# Editing a minibinder against an Acidobacteriota cytochrome c

The target is a cytochrome c from Acidobacteriota, possibly a single domain of it.

Target sequence: MTARRPRVRLVSAALAVAASAACGGPVPPPFKPVADVKQLMQAVVDPSADVVWESVATIFTKDHVEERRPRTKEEWAHVRSHAMILAESGNLLMMVPRAKDGDQWMKMAQALVDTAAIALRAADAKDVDGLLKVGGEIDETCENCHKKYWPNY

Starting binder: NLSKEYKDELREAKEEVQDILNSLKNLSYRTRRALKKLLRVFDELLEEEDDDDEDEVEQVKELIEKFKEEIEDIKRDNERRRRRDERRRDDR

Computed backbone of the complex, before any changes:
């Protein structure tokens, strides 16, 4: 999970596209989802939830066992970024064709947005106890959705 | 021999994690993910070439002991969640 690539030329291309949109261009096309639900869980949701959960937890690695909490500005920024990614992933889950229906799916995706937003505010406040508490609430959100929509869970 | 002994303990711990994942039906998603990550740590340790470094062997034994302390909490949480889910079904 430590792959890093230079992005300078991609950033320049993105800025050109943004400038075009700012000039009152045509109506944007419909969303173009590129991941199904399982791919989104594996690539986006699970890794960001792990960062939030592991920020205030017992961590097992091949080198040591650690009772972890964020201590540096960089560590808090890392937690904050992934809480934000996790919250936005709930919005991504609401997109067709990922969404399974317009009712319970939307309520459960909204619950992920809401609980991850609480984690984001806890990270902003450097609130370790808040992160501990909301980690369980995020977990419950995952369970409720998985029990409803994941066959044989 | 040190290499055989601690590798046997690692294999036993790995089997226990797999048994927990296969048999305990009420683990939370968070707990399942943590256990799956632990399996990968055990697999990595089992695939490393043996080293007679006493400090490394002791670190592995501490990892196993800490995991054993966590097992009882995991089993209690699984049973608590099972009973809660039964009550919710009965209340419908």
């Amino acid at each position: 999970m430590t792959a890093r690539r230079p992005r300078v030329r991609l950033v320049s291309a993105a800025l050109a596209v943004a400038a075009s949109a700012a000039c009152g261009g045509p109506v944007p096309p419909p969303f173009k989802p590129v991941a199904d639900v399982k791919q989104l869980m594996q690539a986006v949701v699970d890794p960001s939830a792990d960062v939030v959960w592991e920020s205030v937890a017992t961590i097992f690695t091949k080198d040591h066992v650690e009772e972890r909490r964020p201590r540096t500005k960089e560590e808090w920024a890392h937690v904050r970024s992934h809480a934000m990614i996790l919250a936005e992933s709930g919005n991504l889950l609401m997109m067709v064709p990922r969404a399974k229906d317009g009712d319970q799916w939307m309520k459960m995706a909204q619950a992920l947005v809401d609980t991850a937003a609480i984690a984001l505010r806890a990270a902003d406040a450097k609130d370790v106890d808040g992160l501990l508490k909301v980690g369980g609430e995020i977990d419950e959100t995952c369970e409720n959705c998985h029990k409803k929509y994941w066959p044989n869970y | 021999n040190l290499s055989k002994e601690y590798k046997d303990e690692l294999r036993e711990a790995k089997e226990e994690v797999q048994d927990i994942l296969n048999s305990l039906k009420n683990l939370s998603y968070r707990t399942r993910r943590a256990l799956k990550k632990l399996l990968r740590v055990f697999d990595e340790l089992l695939e490393e070439e043996d080293d007679d470094d006493e400090d490394e062997v002791e670190q592995v034994k501490e990892l196993i002991e800490k995991f054993k302390e966590e097992i009882e909490d995991i089993k209690r949480d699984n049973e608590r969640r099972r009973r809660r889910d039964e009550r919710r079904r009965d209340d419908r």

All structures and outcomes here are computed predictions, plausible but untested by experiment.

## Mutant 1: R33K+L63M+E70Y

R33K+L63M+E70Y is predicted to strengthen binding relative to the starting design. In binder helix 2, Lys33 keeps the arginine's salt bridges to target Asp46 and Asp50, and now leans against Trp53 instead of Asp46. In helix 3, Leu63 and Glu70 had no stable contacts, whereas Met63 reaches target Phe60, His64 and Val65, and Tyr70 also meets Phe60. Binder Tyr29 loses a backbone hydrogen bond to target Asp139.

Covering the Phe60 ring with nonpolar surface plausibly helps, though no edit can be credited separately. This mutant becomes the parent.

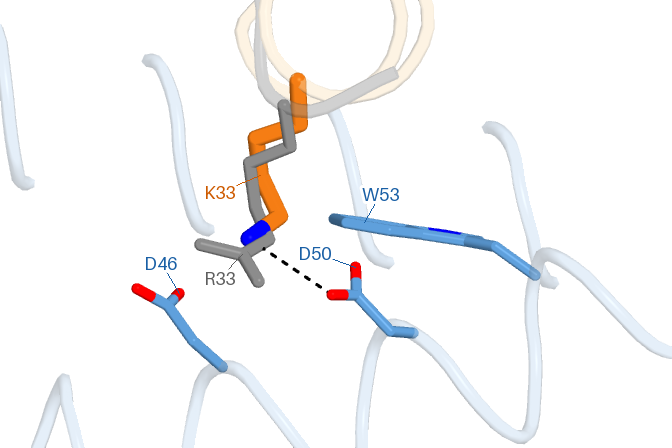
R33K beside target Asp46, Asp50 and Trp53, with the old side chain in gray, the new one in orange and target residues in blue. Throughout, dashed lines are the polar contacts of just the one model drawn; the text counts only contacts that most of the models share.

## Mutant 2: K33E+E44D+E48D

K33E+E44D+E48D comes out far behind the parent in the prediction. Binder Glu33 loses the lysine's contacts with target Asp46, Asp50 and Trp53. Asp44 in helix 2 sits closer against target Lys62, but the shortened loop residue Asp48 gives up its salt bridge to that lysine. Binder Tyr29 also loosens from target Asp46 and Trp150. Placing a negative charge opposite the aspartates is a likely cost. The parent stays.

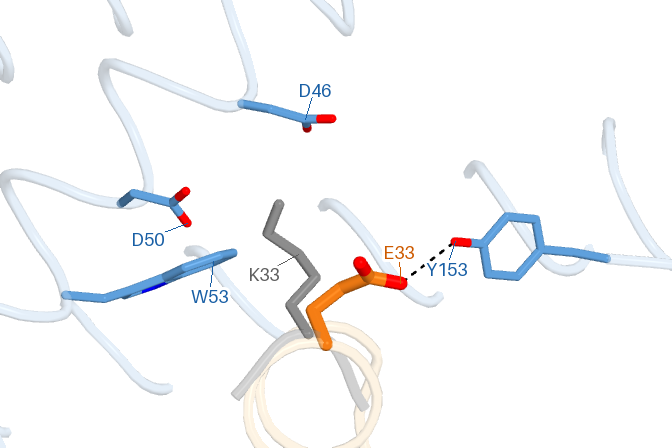
K33E with target Asp46, Asp50, Trp53 and Tyr153.

## Mutant 3: K33Q

K33Q is predicted to weaken binding. Glutamine is polar but uncharged, so it cannot replace the salt bridges to target Asp46 and Asp50, and it leaves Trp53 as well. Binder Tyr29 picks up Trp53, while Met63 slips off target Phe60. This single edit suggests that the acidic patch needs a positive partner, and Lys33 is kept.

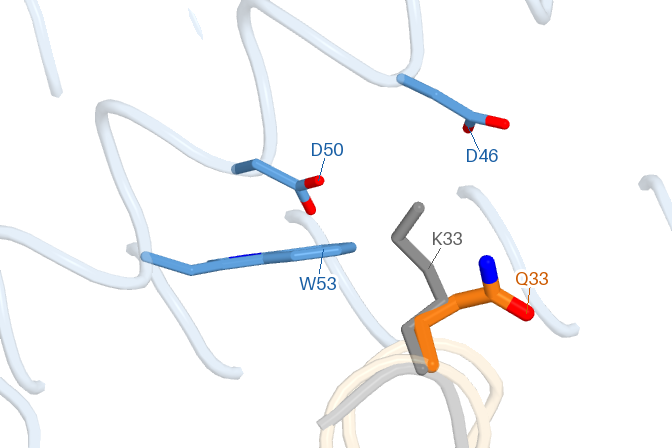
K33Q with target Asp46, Asp50 and Trp53.

## Mutant 4: Y29F+K37L+Y70R

Y29F+K37L+Y70R is predicted to be strongly deleterious, and the mutant cannot be placed reliably on the target. In the parent, Tyr29 of helix 2 hydrogen-bonds to target Asp46 and nestles against His146, Trp150 and Tyr153. Binder Lys37 pairs with target Asp50 and Glu54, and binder Tyr70 covers Phe60. The edits remove a hydroxyl, a charge and a ring from these respective sites, but without a trustworthy structure the blame cannot be divided. None is kept.

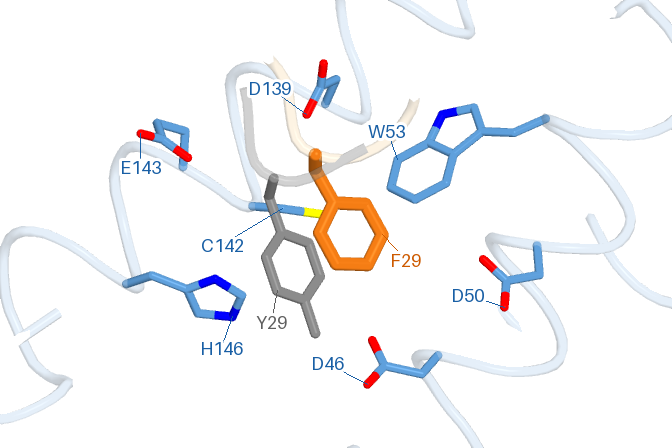
Y29F laid onto the parent's pose, near target Asp46, Trp53, Cys142 and His146.

## Mutant 5: R30K

The prediction for R30K is neutral. In helix 2, binder Arg30 lies against target Trp53 and Asp139, with its tip hydrogen-bonded to the Trp53 backbone. Lysine loses that bond but keeps both close contacts and its own backbone bond to Asp139, which binder Tyr29 now also bonds to. The arginine tip therefore seems dispensable when another long, positive side chain takes its place. The parent is unchanged.

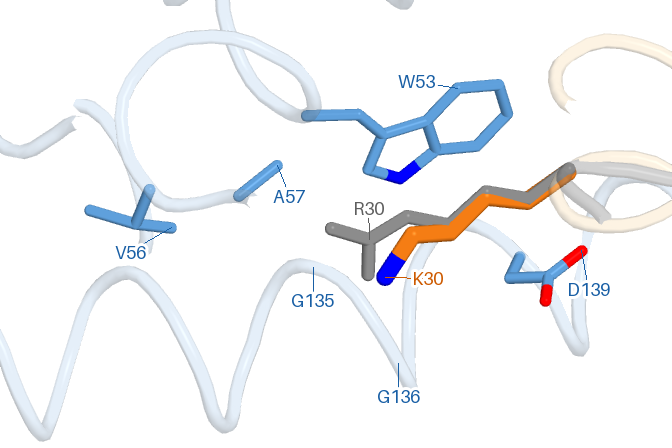
R30K with target Trp53, Gly135, Gly136 and Asp139.

## Mutant 6: R30M+E48V+D85S

With R30M+E48V+D85S, binding is predicted to weaken. Binder Met30 stays against target Trp53 and Asp139 and adds Ala49, but lacks both the charge and the bond to the Trp53 backbone. Val48 cannot form the salt bridge to target Lys62, and Ser85 in helix 3 drops a marginal contact with Lys147. Binder Lys33 leaves Trp53, and Arg81 switches from target Glu140 to Asp139. Lost charge complementarity may outweigh the added nonpolar contact. The edits are dropped.

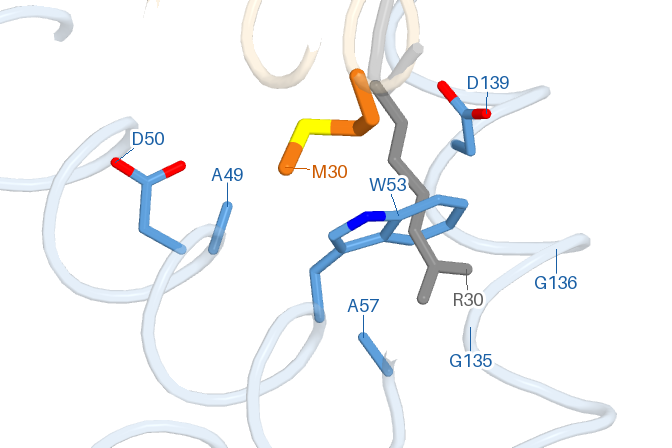
R30M with target Ala49, Asp50, Trp53 and Asp139.

## Mutant 7: L38H+L45V+Y70W

L38H+L45V+Y70W comes out about level with the parent in the prediction. His38 in helix 2 keeps the leucine's contact with target Phe60 and adds a hydrogen bond to its backbone. Binder Val45 still touches target Lys62, and Trp70 still covers Phe60. Binder Val41 and Val60 gain contacts with target Lys62 and Asp63, respectively, while salt bridges to target Asp46 and Glu140 disappear. Gains and losses may cancel, and the parent stays.

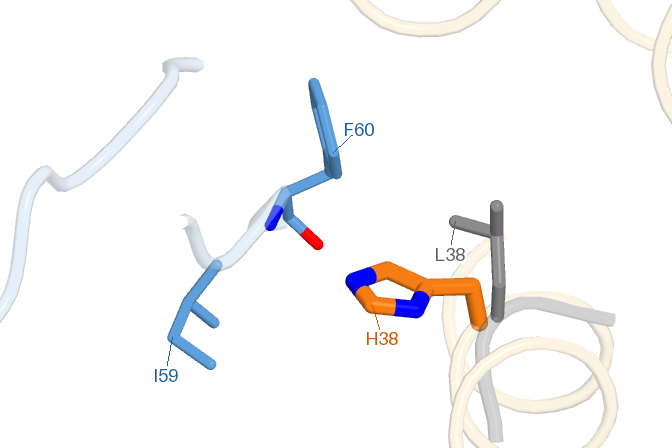
L38H with target Ile59 and Phe60.

## Mutant 8: Y29H+R30M+E44D

A large weakening of binding is predicted for Y29H+R30M+E44D. Binder His29 touches target Trp53, His146 and Tyr153, hydrogen-bonding to the last, but loses the tyrosine's hold on Asp46 and Trp150. Met30 again lacks the bond to the Trp53 backbone, and Asp44 only grazes target Lys62, as the glutamate did. The smaller ring probably fills the site less well, although the uncharged Met30 may share the blame. Nothing carries forward.

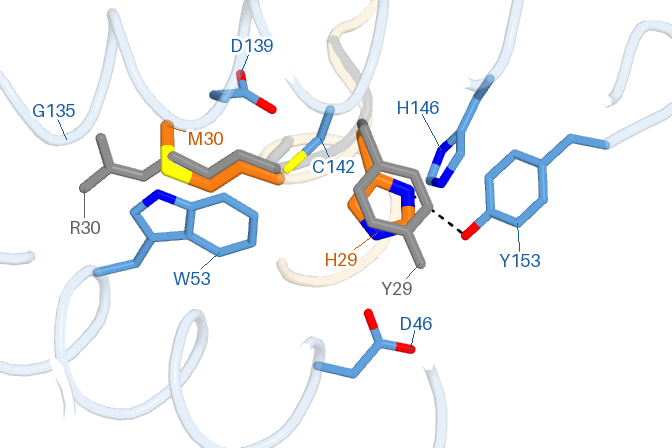
Y29H and R30M with target Asp46, Trp53, Asp139, His146 and Tyr153.

## Mutant 9: K33M+E48F+R88K

K33M+E48F+R88K falls far behind in the prediction. None of the new side chains holds a stable contact. Binder Met33 abandons target Asp46, Asp50 and Trp53, Phe48 loses the salt bridge to Lys62, and Lys88 in helix 3 fails to keep the arginine's bridge to Glu140. Losing ion pairs at such widely separated sites could explain the size of the drop. The parent is retained.

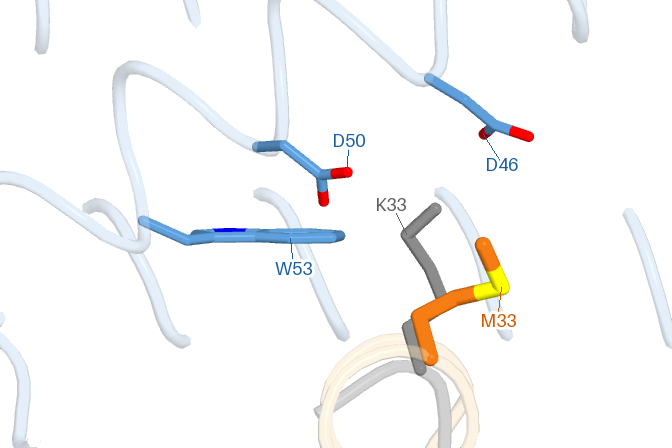
K33M with target Asp46, Asp50 and Trp53.

## Mutant 10: Y29F+R32M+Y70H

Y29F+R32M+Y70H is predicted to be deleterious. Binder Phe29 remains among target His146, Trp150 and Tyr153 and adds Trp53 and Cys142, but has no hydroxyl for Asp46. Binder Lys33 loses its bridge to that aspartate too. In helix 2, Arg32 paired with target Glu143 and hydrogen-bonded to Tyr153, whereas Met32 only rests against Tyr153. Binder His70 trades target Phe60 for a hydrogen bond and close contact with Thr58.

Phenylalanine can evidently occupy the aromatic site, but releasing Asp46 and uncovering Phe60 are both plausible costs. The edits are not kept.

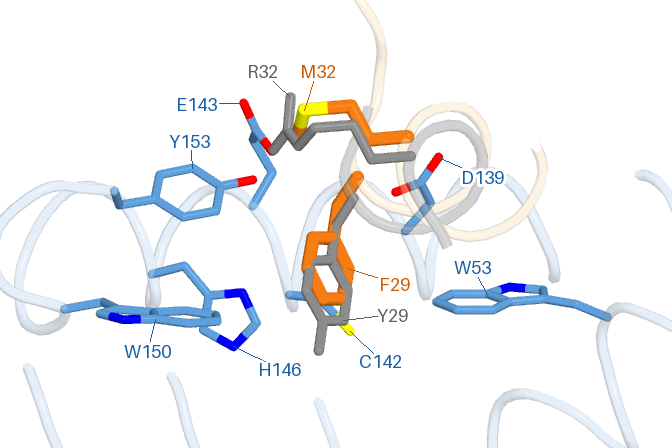
Y29F and R32M with target Trp53, Glu143, His146, Trp150 and Tyr153.

## Mutant 11: V41I+M63V+Y70Q

Predicted binding weakens with V41I+M63V+Y70Q. Ile41 in helix 2 keeps target Phe60 and Thr61 and extends to Lys62. The shorter binder Val63 touches target Asp63, His64 and Val65 but no longer Phe60, and Gln70 merely brushes Thr58 and Phe60. Binder Tyr29 sits less snugly against target Asp46. Thinner coverage of Phe60 is a reasonable explanation, though these edits are not separated. The parent stands.

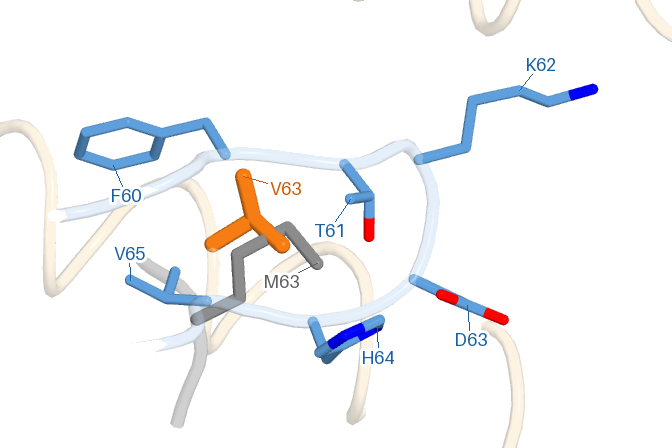
M63V with target Phe60, Asp63, His64 and Val65.

## Mutant 12: K33M

On its own, K33M is predicted to weaken binding. Binder Met33 touches target Asp46, but the salt bridges to Asp46 and Asp50 and the contact with Trp53 are gone. Methionine roughly matches lysine in length, so this result, like that for glutamine, points to charge as the missing property. Lys33 remains.

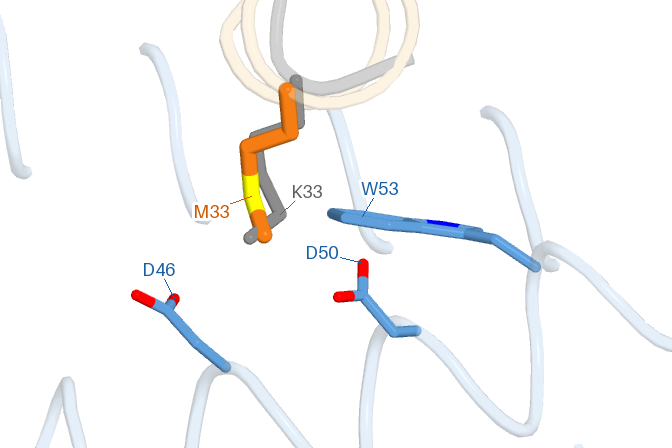
K33M with target Asp46, Asp50 and Trp53.

## Mutant 13: R30I

R30I is predicted to weaken binding sharply. Binder Ile30 keeps contact with target Trp53 and Asp139 and loses the bond to the Trp53 backbone. Lysine does the same at no predicted cost, so that bond cannot explain the drop. Elsewhere, binder Tyr29, Lys33 and Met63 loosen from target Asp46, Trp53 and Phe60, respectively. A branched, uncharged side chain beside Asp139 may unsettle the whole fit. Arg30 is kept.

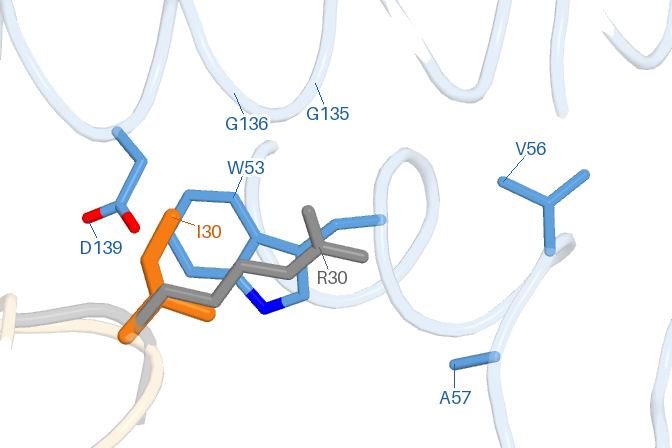
R30I with target Trp53, Gly135, Gly136 and Asp139.

## Mutant 14: R32Y

R32Y comes out far behind the parent in the prediction. Binder Tyr32 makes no lasting contact, forfeiting the arginine's salt bridge to target Glu143 and hydrogen bond to Tyr153. Helix 3 contacts change as well: binder Met63 moves from target Phe60 to Lys62 and Asp63, Arg81 and Arg84 release target Glu140, and Arg81 pairs with Glu143 instead. These distant changes suggest that the bulky ring shifts the binder's seating. The edit is discarded.

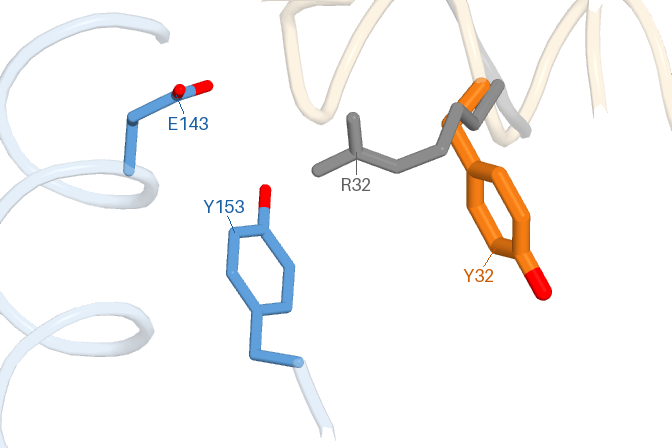
R32Y with target Glu143 and Tyr153.

## Mutant 15: R32N

R32N is predicted to leave binding essentially unchanged. Like tyrosine, binder Asn32 loses the links to target Glu143 and Tyr153, yet the only other loss is the bridge from binder Arg81 to target Glu140. The contacts of Arg32 thus appear expendable, and the tyrosine penalty more likely reflects its bulk. The parent stays.

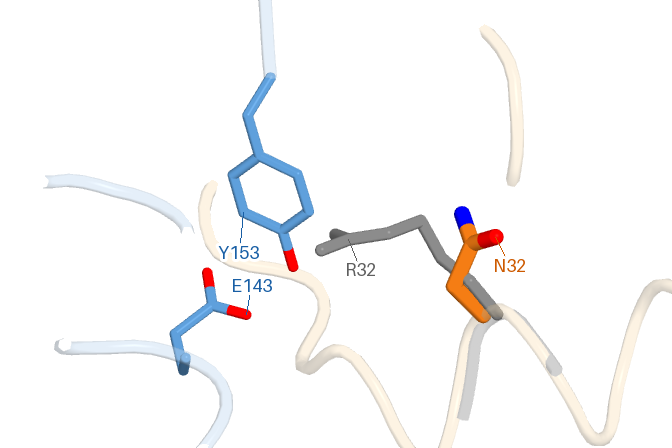
R32N with target Glu143 and Tyr153.

## Mutant 16: L45V

L45V is predicted to be beneficial. Near the end of binder helix 2, valine rests against target Lys62 just as leucine did, while Lys66 in helix 3 gains contact with target Phe60. The smaller side chain may let the binder settle better around Phe60, but the local contacts do not explain the gain. The same edit showed no net benefit alongside L38H+Y70W, so context appears to matter. This mutant becomes the parent.

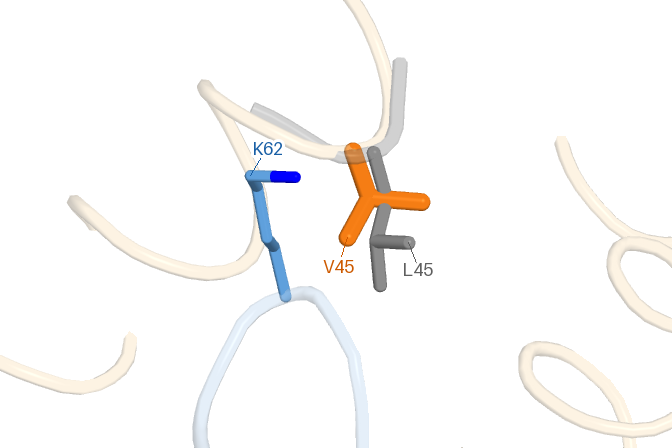
L45V with target Lys62.

## The best design

The best design is mutant 16, which carries R33K+L45V+L63M+Y70 in place of the original Arg33, Leu45, Leu63 and Glu70. It comes out far ahead of the start in the prediction, with a confidently modelled interface.

Final binder: NLSKEYKDELREAKEEVQDILNSLKNLSYRTRKALKKLLRVFDEVLEEEDDDDEDEVEQVKEMIEKFKEYIEDIKRDNERRRRRDERRRDDR

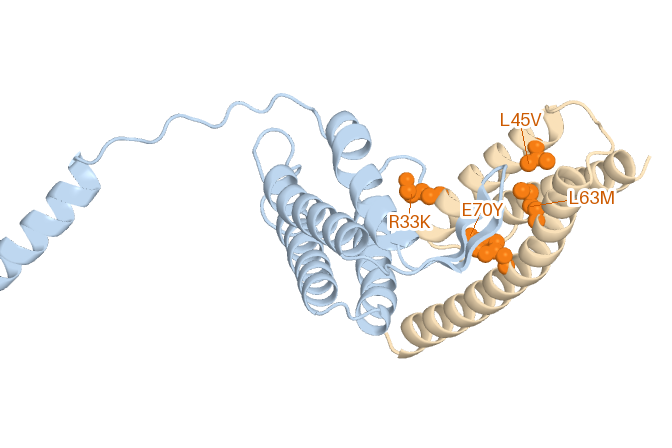
The whole final complex, with the target in pale blue, the binder in pale orange and side chains that differ from the start as orange spheres.

## What this target wants from a binder

The predictions favor positive side chains facing the target's acidic helices. The clearest case is binder position 33, where lysine pairs with target Asp46 and Asp50, and glutamine or methionine alone is deleterious. Binder Lys37 extends this pairing to target Asp50 and Glu54, and Arg84 and Arg88 meet Glu140, although their individual contributions are untested. Position 30 favors long, positive arginine or lysine against target Trp53 and Asp139.

At binder position 29, the predictions favor tyrosine, whose ring sits among target His146, Trp150 and Tyr153 while its hydroxyl reaches Asp46. Every mutant replacing it falls behind, though each has other edits too.

Around target Phe60, they favor nonpolar coverage from binder Leu38, Val41, Met63, the stem of Lys66 and an aromatic ring at 70. Beside target Lys62, valine is preferred to leucine at binder position 45, with Glu48 supplying a salt bridge.

The changes to avoid, on these predictions, are a neutral or acidic residue at binder position 33, isoleucine at 30 and bulky tyrosine at 32, along with combinations that uncover target Phe60 or strip away ion pairs across the interface.